Minibinder variants against a putative thioredoxin

A proline between two cysteines marks this site on the target, a putative thioredoxin. The binder is a 65-residue minibinder that meets it with two helices. All structures and binding outcomes here come from computational prediction, and none was measured.

Target sequence: MKIIKFEQPSCAPCKMVDAFLQHINQQVDEKIDIVTDEKGMDKAHLVGVRSTPTLILIDDSGNEIDRAVGMQHEKIKELFAKRG

Starting binder: NPLSEKEKKKRSRIYFQIFNIIANILIGRVVKAAGGSEEKVFELGEKVMTALHKEWDKLIDKLDQ

A model of the two together, with the target as the first chain:
Amino acid sequence: MKIIKFEQPSCAPCKMVDAFLQHINQQVDEKIDIVTDEKGMDKAHLVGVRSTPTLILIDDSGNEIDRAVGMQHEKIKELFAKRG
Amino acid sequence: NPLSEKEKKKRSRIYFQIFNIIANILIGRVVKAAGGSEEKVFELGEKVMTALHKEWDKLIDKLDQ
Repeated sequence: MKIIKFEQPSCAPCKMVDAFLQHINQQVDEKIDIVTDEKGMDKAHLVGVRSTPTLILIDDSGNEIDRAVGMQHEKIKELFAKRG
Repeated sequence: NPLSEKEKKKRSRIYFQIFNIIANILIGRVVKAAGGSEEKVFELGEKVMTALHKEWDKLIDKLDQ
């Protein structure tokens, strides 16, 4: 299972989530910048991301298991607990 | 006229930019209110951003209808 973070340039809450992840000794498996990455906006549309940051937990087949929108710290911890 | 896929992507880019501006202003206020406390930044940031995301989702739902 993998956790993907959707982010954008100059996003203060995106940086605060990074700081929170460092605080709990966790790291996402992939970061997608919706502005600078090729197909970043297309990927956000495909999975229904409407704001940043958004973390999505996917299984090995690429199916979404769960997500955390924004800075929901307990939900974020739950994603990492499920990832194992 | 229905929006083309190109026009839908342009509108979405604008929405992400507006959200980012609002969020950055609010987080700037949170950082100042926290007075150098990292724990306060996490606590206040979570509360403020949770409220913003909730109101943002309501707005987007109405605009898409």

Each round edits the incumbent, meaning the best design so far. Edits carry forward only when the variant improves on it.

Round 1 makes E46L in helix 2, which is predicted to destabilize the complex. Binder Glu46 lies along target Met71, Gln72 and His73, hydrogen bonding to both the backbone and side chain of His73. Leucine keeps only the Met71 contact, and its inability to form those bonds probably explains the loss. Glu46 stays.

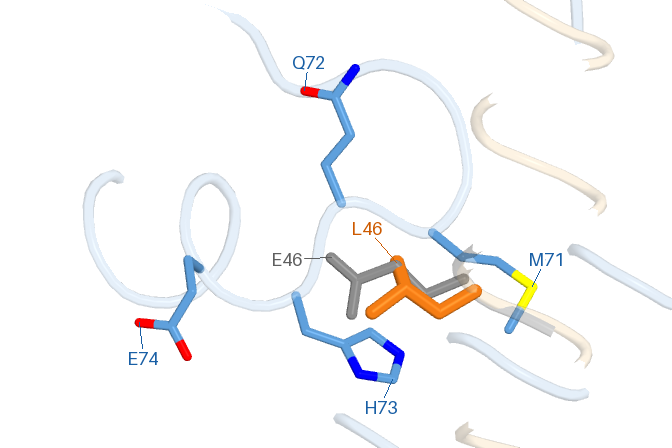
E46L beside target Met71, Gln72, His73 and Glu74, with the old side chain gray, the new one orange and target residues blue. Only one of the repeated predictions is pictured each time, with dashes for its possible hydrogen bonds; the description keeps to bonds found in a majority of the models.

Round 2 tries F16H in helix 1, and predicted stability is about unchanged. Binder Phe16 occupies a pocket lined by target Ile34, Met41 and Val49 through Thr52. Histidine loses Thr52 and a backbone hydrogen bond to target Gln8, but bonds to the Val49 backbone, perhaps an even trade. The incumbent stands.

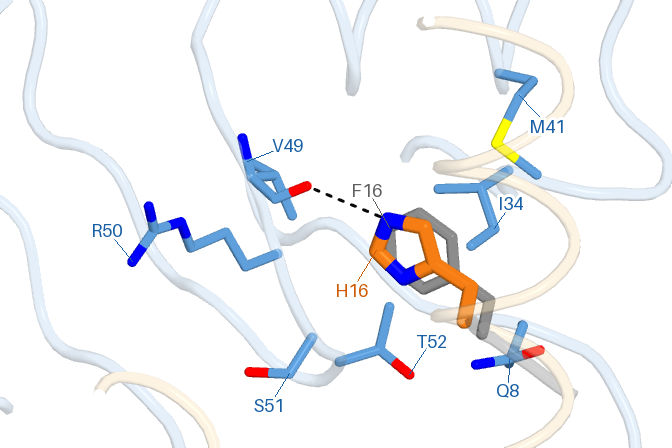
F16H among target Gln8, Ile34, Met41 and Val49 through Thr52.

In round 3, I27M and V41A together are predicted to stabilize the complex. On helix 1, methionine keeps isoleucine's contacts with target Ala12, Pro13 and Met16 and also reaches Met71. On helix 2, alanine only grazes target Met16, which binder Phe42 now touches. The flexible methionine may fit this nonpolar patch better, though neither edit is tested alone. Both carry forward.

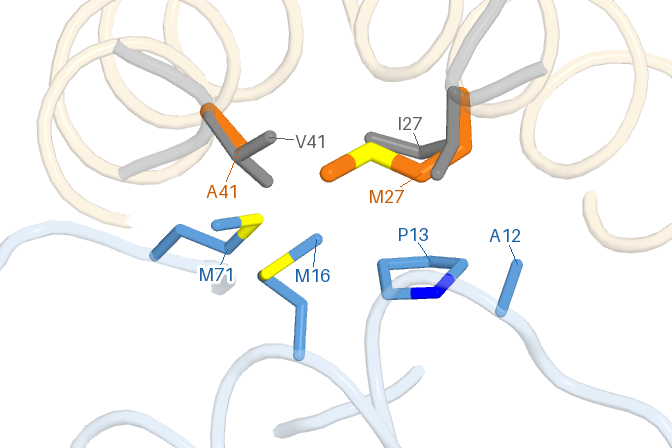
I27M and V41A with target Ala12, Pro13, Met16 and Met71.

Round 4 brings F16L, and the prediction is a more stable complex. Leucine retains the backbone bond to target Gln8 and the pocket contacts except Thr52, while binder Lys9 gains contact with target His45. A branched aliphatic side chain may sit more comfortably here than a phenyl ring. Leu16 joins the incumbent.

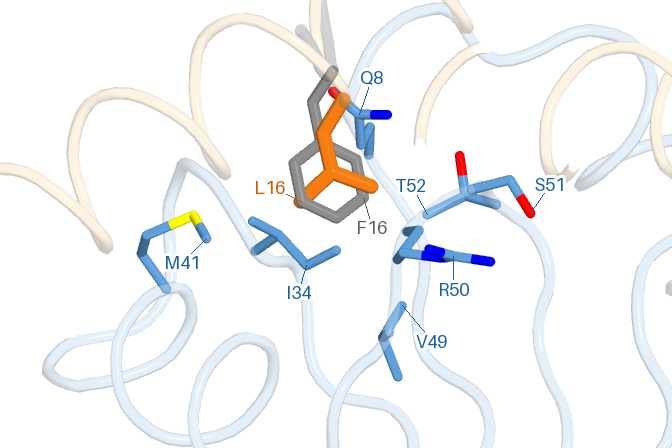
F16L among target Gln8, Ile34, Met41 and Val49 through Thr52.

Round 5, R13L in helix 1, has no appreciable effect on predicted stability. Either side chain rests against target Met41, suggesting that this contact does not need arginine's charge. The edit is set aside.

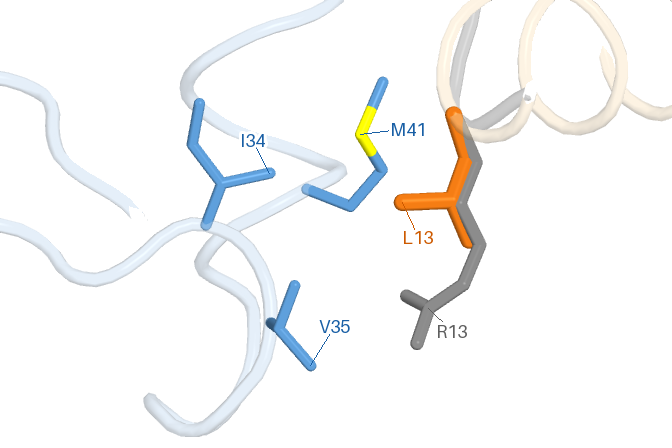
R13L near target Ile34, Val35 and Met41.

Round 6 pairs F19H in helix 1 with I60V in helix 2, leaving the modelled complex about as stable as before. Histidine still touches target Ser51, and valine still touches target Arg50. Binder His53 loses its hydrogen bond to Ser51 and its contact with target Gly70, with no evident net cost. Neither edit is kept.

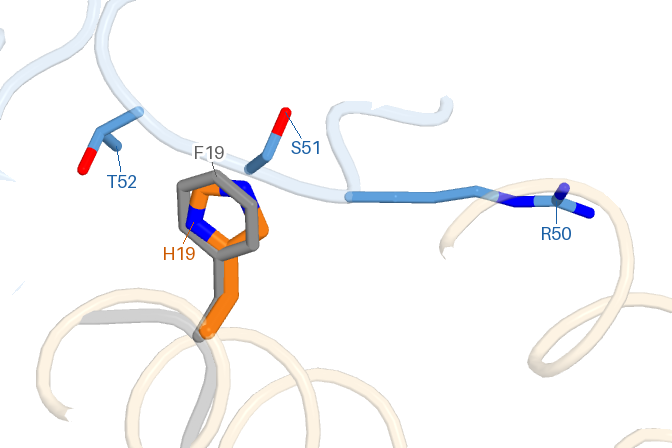
F19H beside target Arg50, Ser51 and Thr52.

For round 7, F42Y and D57L in helix 2 are predicted to destabilize the complex. Binder Phe42 nestles among target Met16, Ala19, Phe20, His23 and His73, whereas tyrosine loses Phe20 and His23. Leucine replaces binder Asp57's salt bridge to target Arg50 with simple contact. A poorly accommodated hydroxyl or the missing charge pair could be responsible, and both edits are dropped.

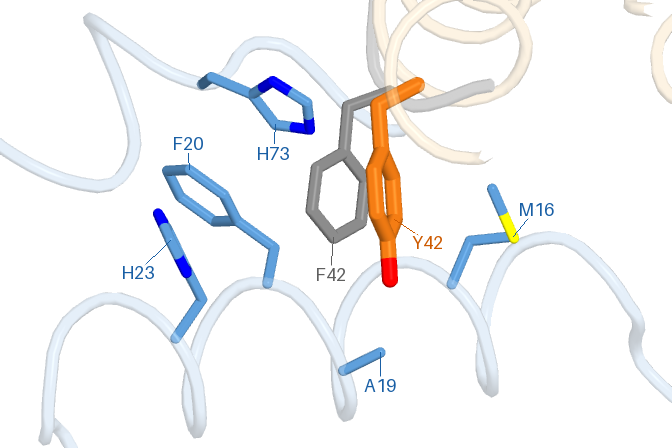
F42Y among target Met16, Ala19, Phe20, His23 and His73.

Round 8 combines F19H with H53N and is predicted to stabilize the complex. Binder His19 remains against target Ser51. On helix 2, Asn53 keeps target Val69 but gives up Gly70 and the Ser51 hydrogen bond, while binder Glu46 gains contact with target Met71. Comparison with round 6 points toward H53N, alone or in concert with F19H, although its reduced contacts do not explain a gain. Both edits enter the incumbent.

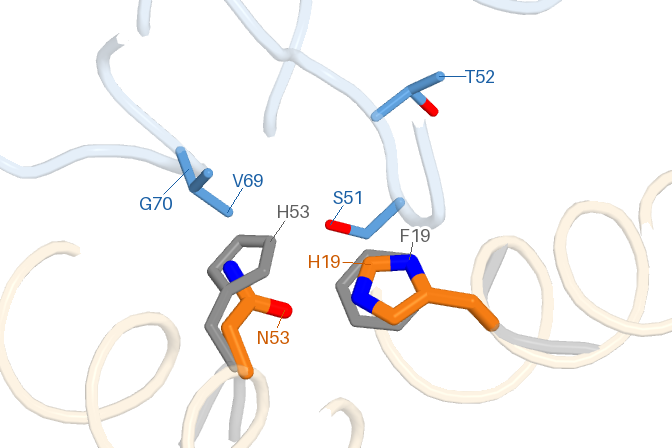
H53N and F19H with target Ser51, Thr52, Val69 and Gly70.

Round 9 introduces A41W, which is predicted neither to stabilize nor to destabilize the complex. Tryptophan covers target Met16 and Ala19, where alanine hardly reaches, but binder Met27 and Glu46 both lose target Met71. These changes may cancel. The binder keeps Ala41.

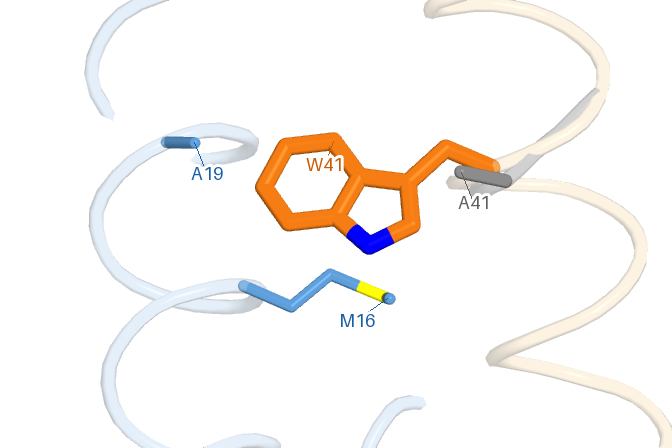
A41W beside target Met16 and Ala19.

With E5T and H19T in helix 1, round 10 yields a complex predicted to be less stable. Binder Glu5 hydrogen bonds to target His45, while the shorter threonine finds no lasting partner. Binder Thr19 still meets target Ser51. The lost bond is a plausible cause, but the two effects cannot be separated. The incumbent is unchanged.

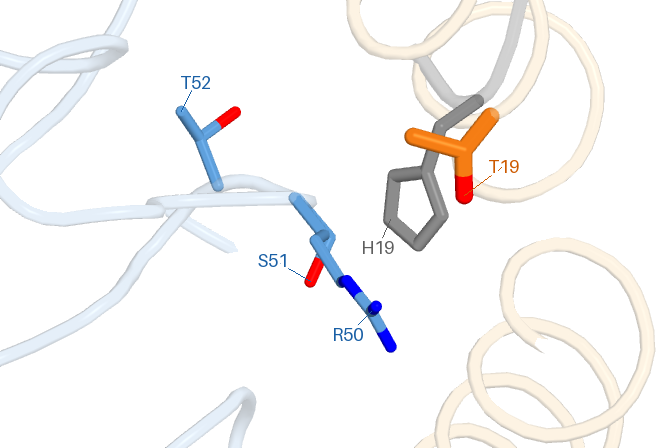
H19T beside target Arg50, Ser51 and Thr52.

Round 11 makes L16N and A23L in helix 1, a pair predicted to destabilize the complex severely. Asparagine only brushes the pocket that leucine fills, and the backbone bond to target Gln8 disappears. Binder Leu23 touches target Pro13, as alanine does. A small polar amide probably suits target Ile34 and Met41 poorly, though added bulk against Pro13 may also contribute. Both edits are discarded.

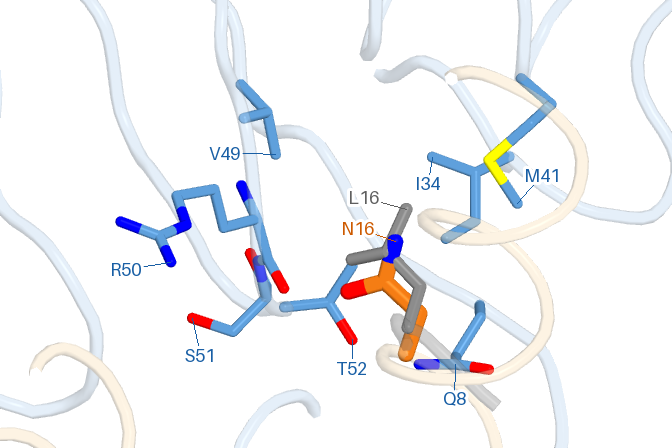
L16N among target Gln8, Ile34, Met41 and Val49 through Thr52.

Round 12 tests L16W, and computed stability holds about level. Tryptophan keeps the bond to target Gln8, trades Ser51 for Ala44 and His45, and hydrogen bonds to the Val49 backbone. The pocket apparently has room for a large ring but does not reward it. Binder Leu16 remains.

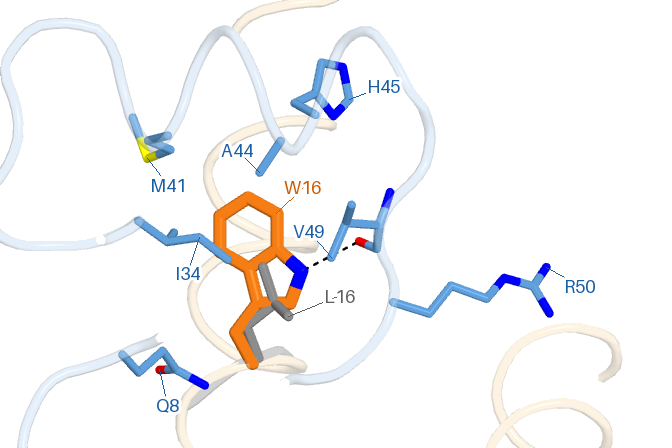
L16W among target Gln8, Ile34, Met41, Ala44, His45, Val49 and Arg50.

In round 13, N24Y and I60Q make little difference to predicted stability. Binder Asn24, on helix 1, hydrogen bonds to the backbone of target Ser10 and Ala12, which tyrosine merely skims. Glutamine maintains contact with target Arg50, and binder Asp64 gains a salt bridge to that arginine, possibly offsetting the lost bonds. Neither edit carries forward.

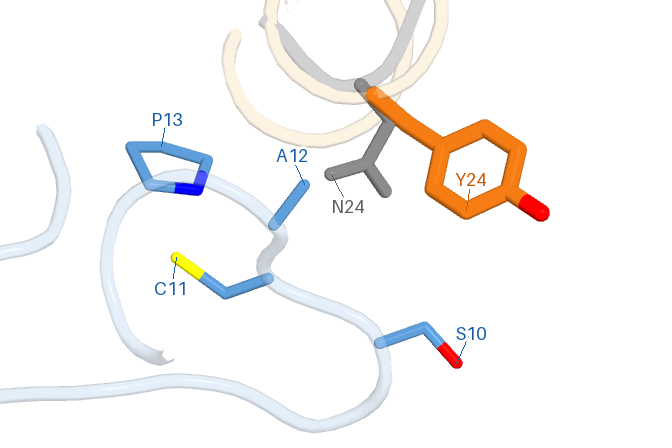
N24Y beside target Ser10, Cys11, Ala12 and Pro13.

Round 14 applies S12Q and H19Y to helix 1, with essentially no change in predicted stability. Like serine, glutamine hydrogen bonds to target His45, and it also reaches Met41 and bonds to the backbone of Ala44 and Val49. Tyrosine adds target Thr52 to the Ser51 contact. The new polar interactions may only repay the cost of displacing water. The incumbent stays.

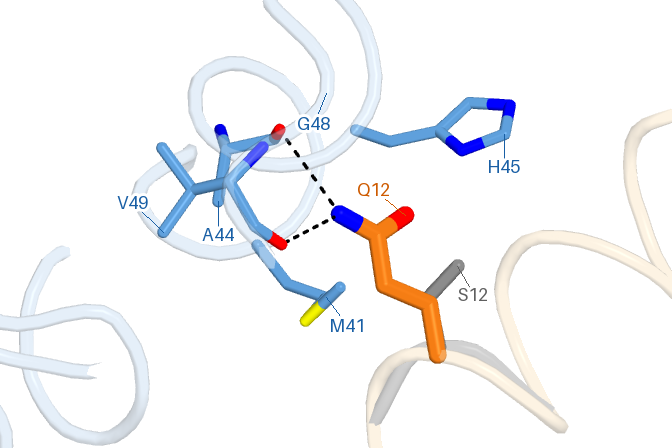
S12Q with target Met41, Ala44, His45, Gly48 and Val49.

Round 15 joins L16F with I60V, which is predicted to destabilize the complex. Phenylalanine adds target Ala44 and Thr52 to leucine's contacts, and valine stays against target Arg50. Farther off, binder Met27 loses target Met71 and binder Phe42 loses target Met16. Rounds 4 and 6 make phenylalanine the likelier cause, perhaps through shape, since the larger tryptophan is tolerated. Neither edit is retained.

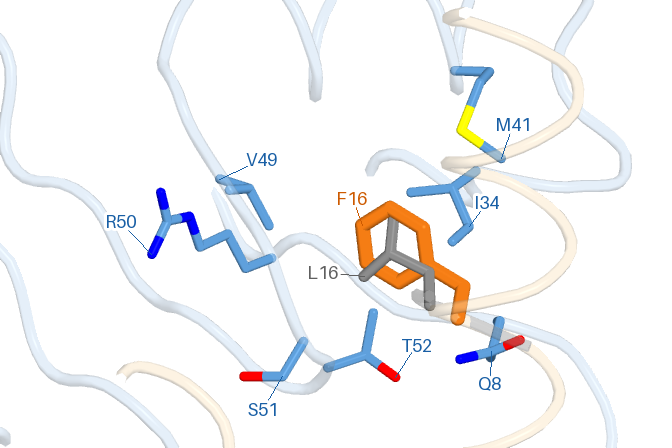
L16F among target Gln8, Ile34, Met41 and Val49 through Thr52.

Round 16 makes N20Y and N53Y, and destabilization of the complex is predicted. On helix 1, Tyr20 keeps asparagine's contacts with target Gln8, Pro9 and Cys11 and adds Ser10. Binder Tyr53 spreads beyond target Val69 to Gly70 and Ser51 through Pro53. However, binder Leu16 loses its bond to Gln8, and binder Ala23 and Glu46 lose target Pro13 and Met71, respectively. The bulky rings may shift the helices out of place. Both edits are dropped.

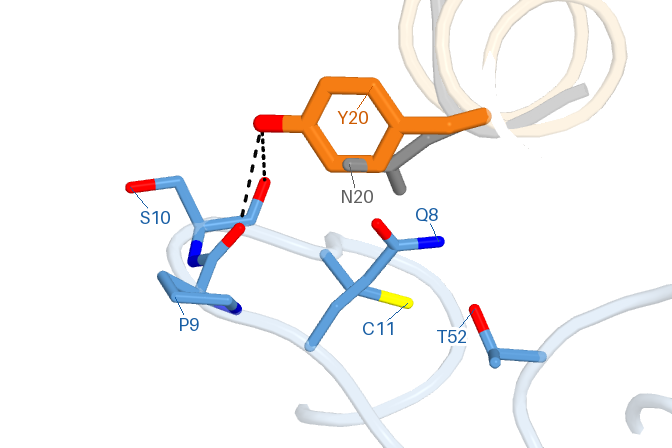
N20Y with target Gln8, Pro9, Ser10, Cys11 and Thr52.

The best design overall is the round 8 variant, carrying F16L, F19H, I27M, V41A and H53N. Its interface is modelled with confidence, and its complex is predicted to be far more stable than that of the starting binder.

Final binder: NPLSEKEKKKRSRIYLQIHNIIANILMGRVVKAAGGSEEKAFELGEKVMTALNKEWDKLIDKLDQ

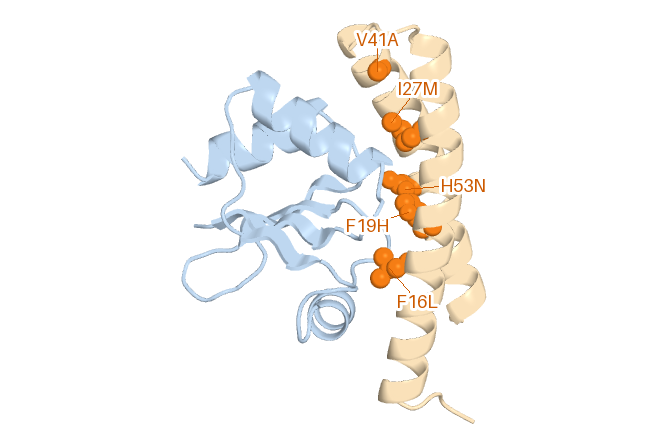
The whole final complex, with the target pale blue, the binder pale orange and side chains that differ from the start as orange spheres.

On helix 1, the predictions favor leucine at binder position 16, in the pocket by target Ile34, Met41 and Val49. Tryptophan does about as well, and phenylalanine and histidine less well. Around the target's cysteines and Pro13, the favored binder has a small Ala23, backbone hydrogen bonds from Asn20 and the apparently replaceable Asn24, and a flexible, nonpolar Met27 extending to target Met71.

On helix 2, they favor glutamate at binder position 46 to hydrogen bond with target His73. Paired edits give more tentative support to Phe42 against target Phe20 and His23, a compact Asn53 by target Val69, and acidic side chains near target Arg50.

The predictions argue against leucine at binder position 46 and, above all, against a small polar residue at 16 combined with more bulk at 23. They also disfavor tyrosines at both 20 and 53, threonines at both 5 and 19, and tyrosine at 42 with leucine at 57. Larger side chains that add contacts bring no reliable predicted gain, particularly when existing contacts with target Met71 are lost along the way.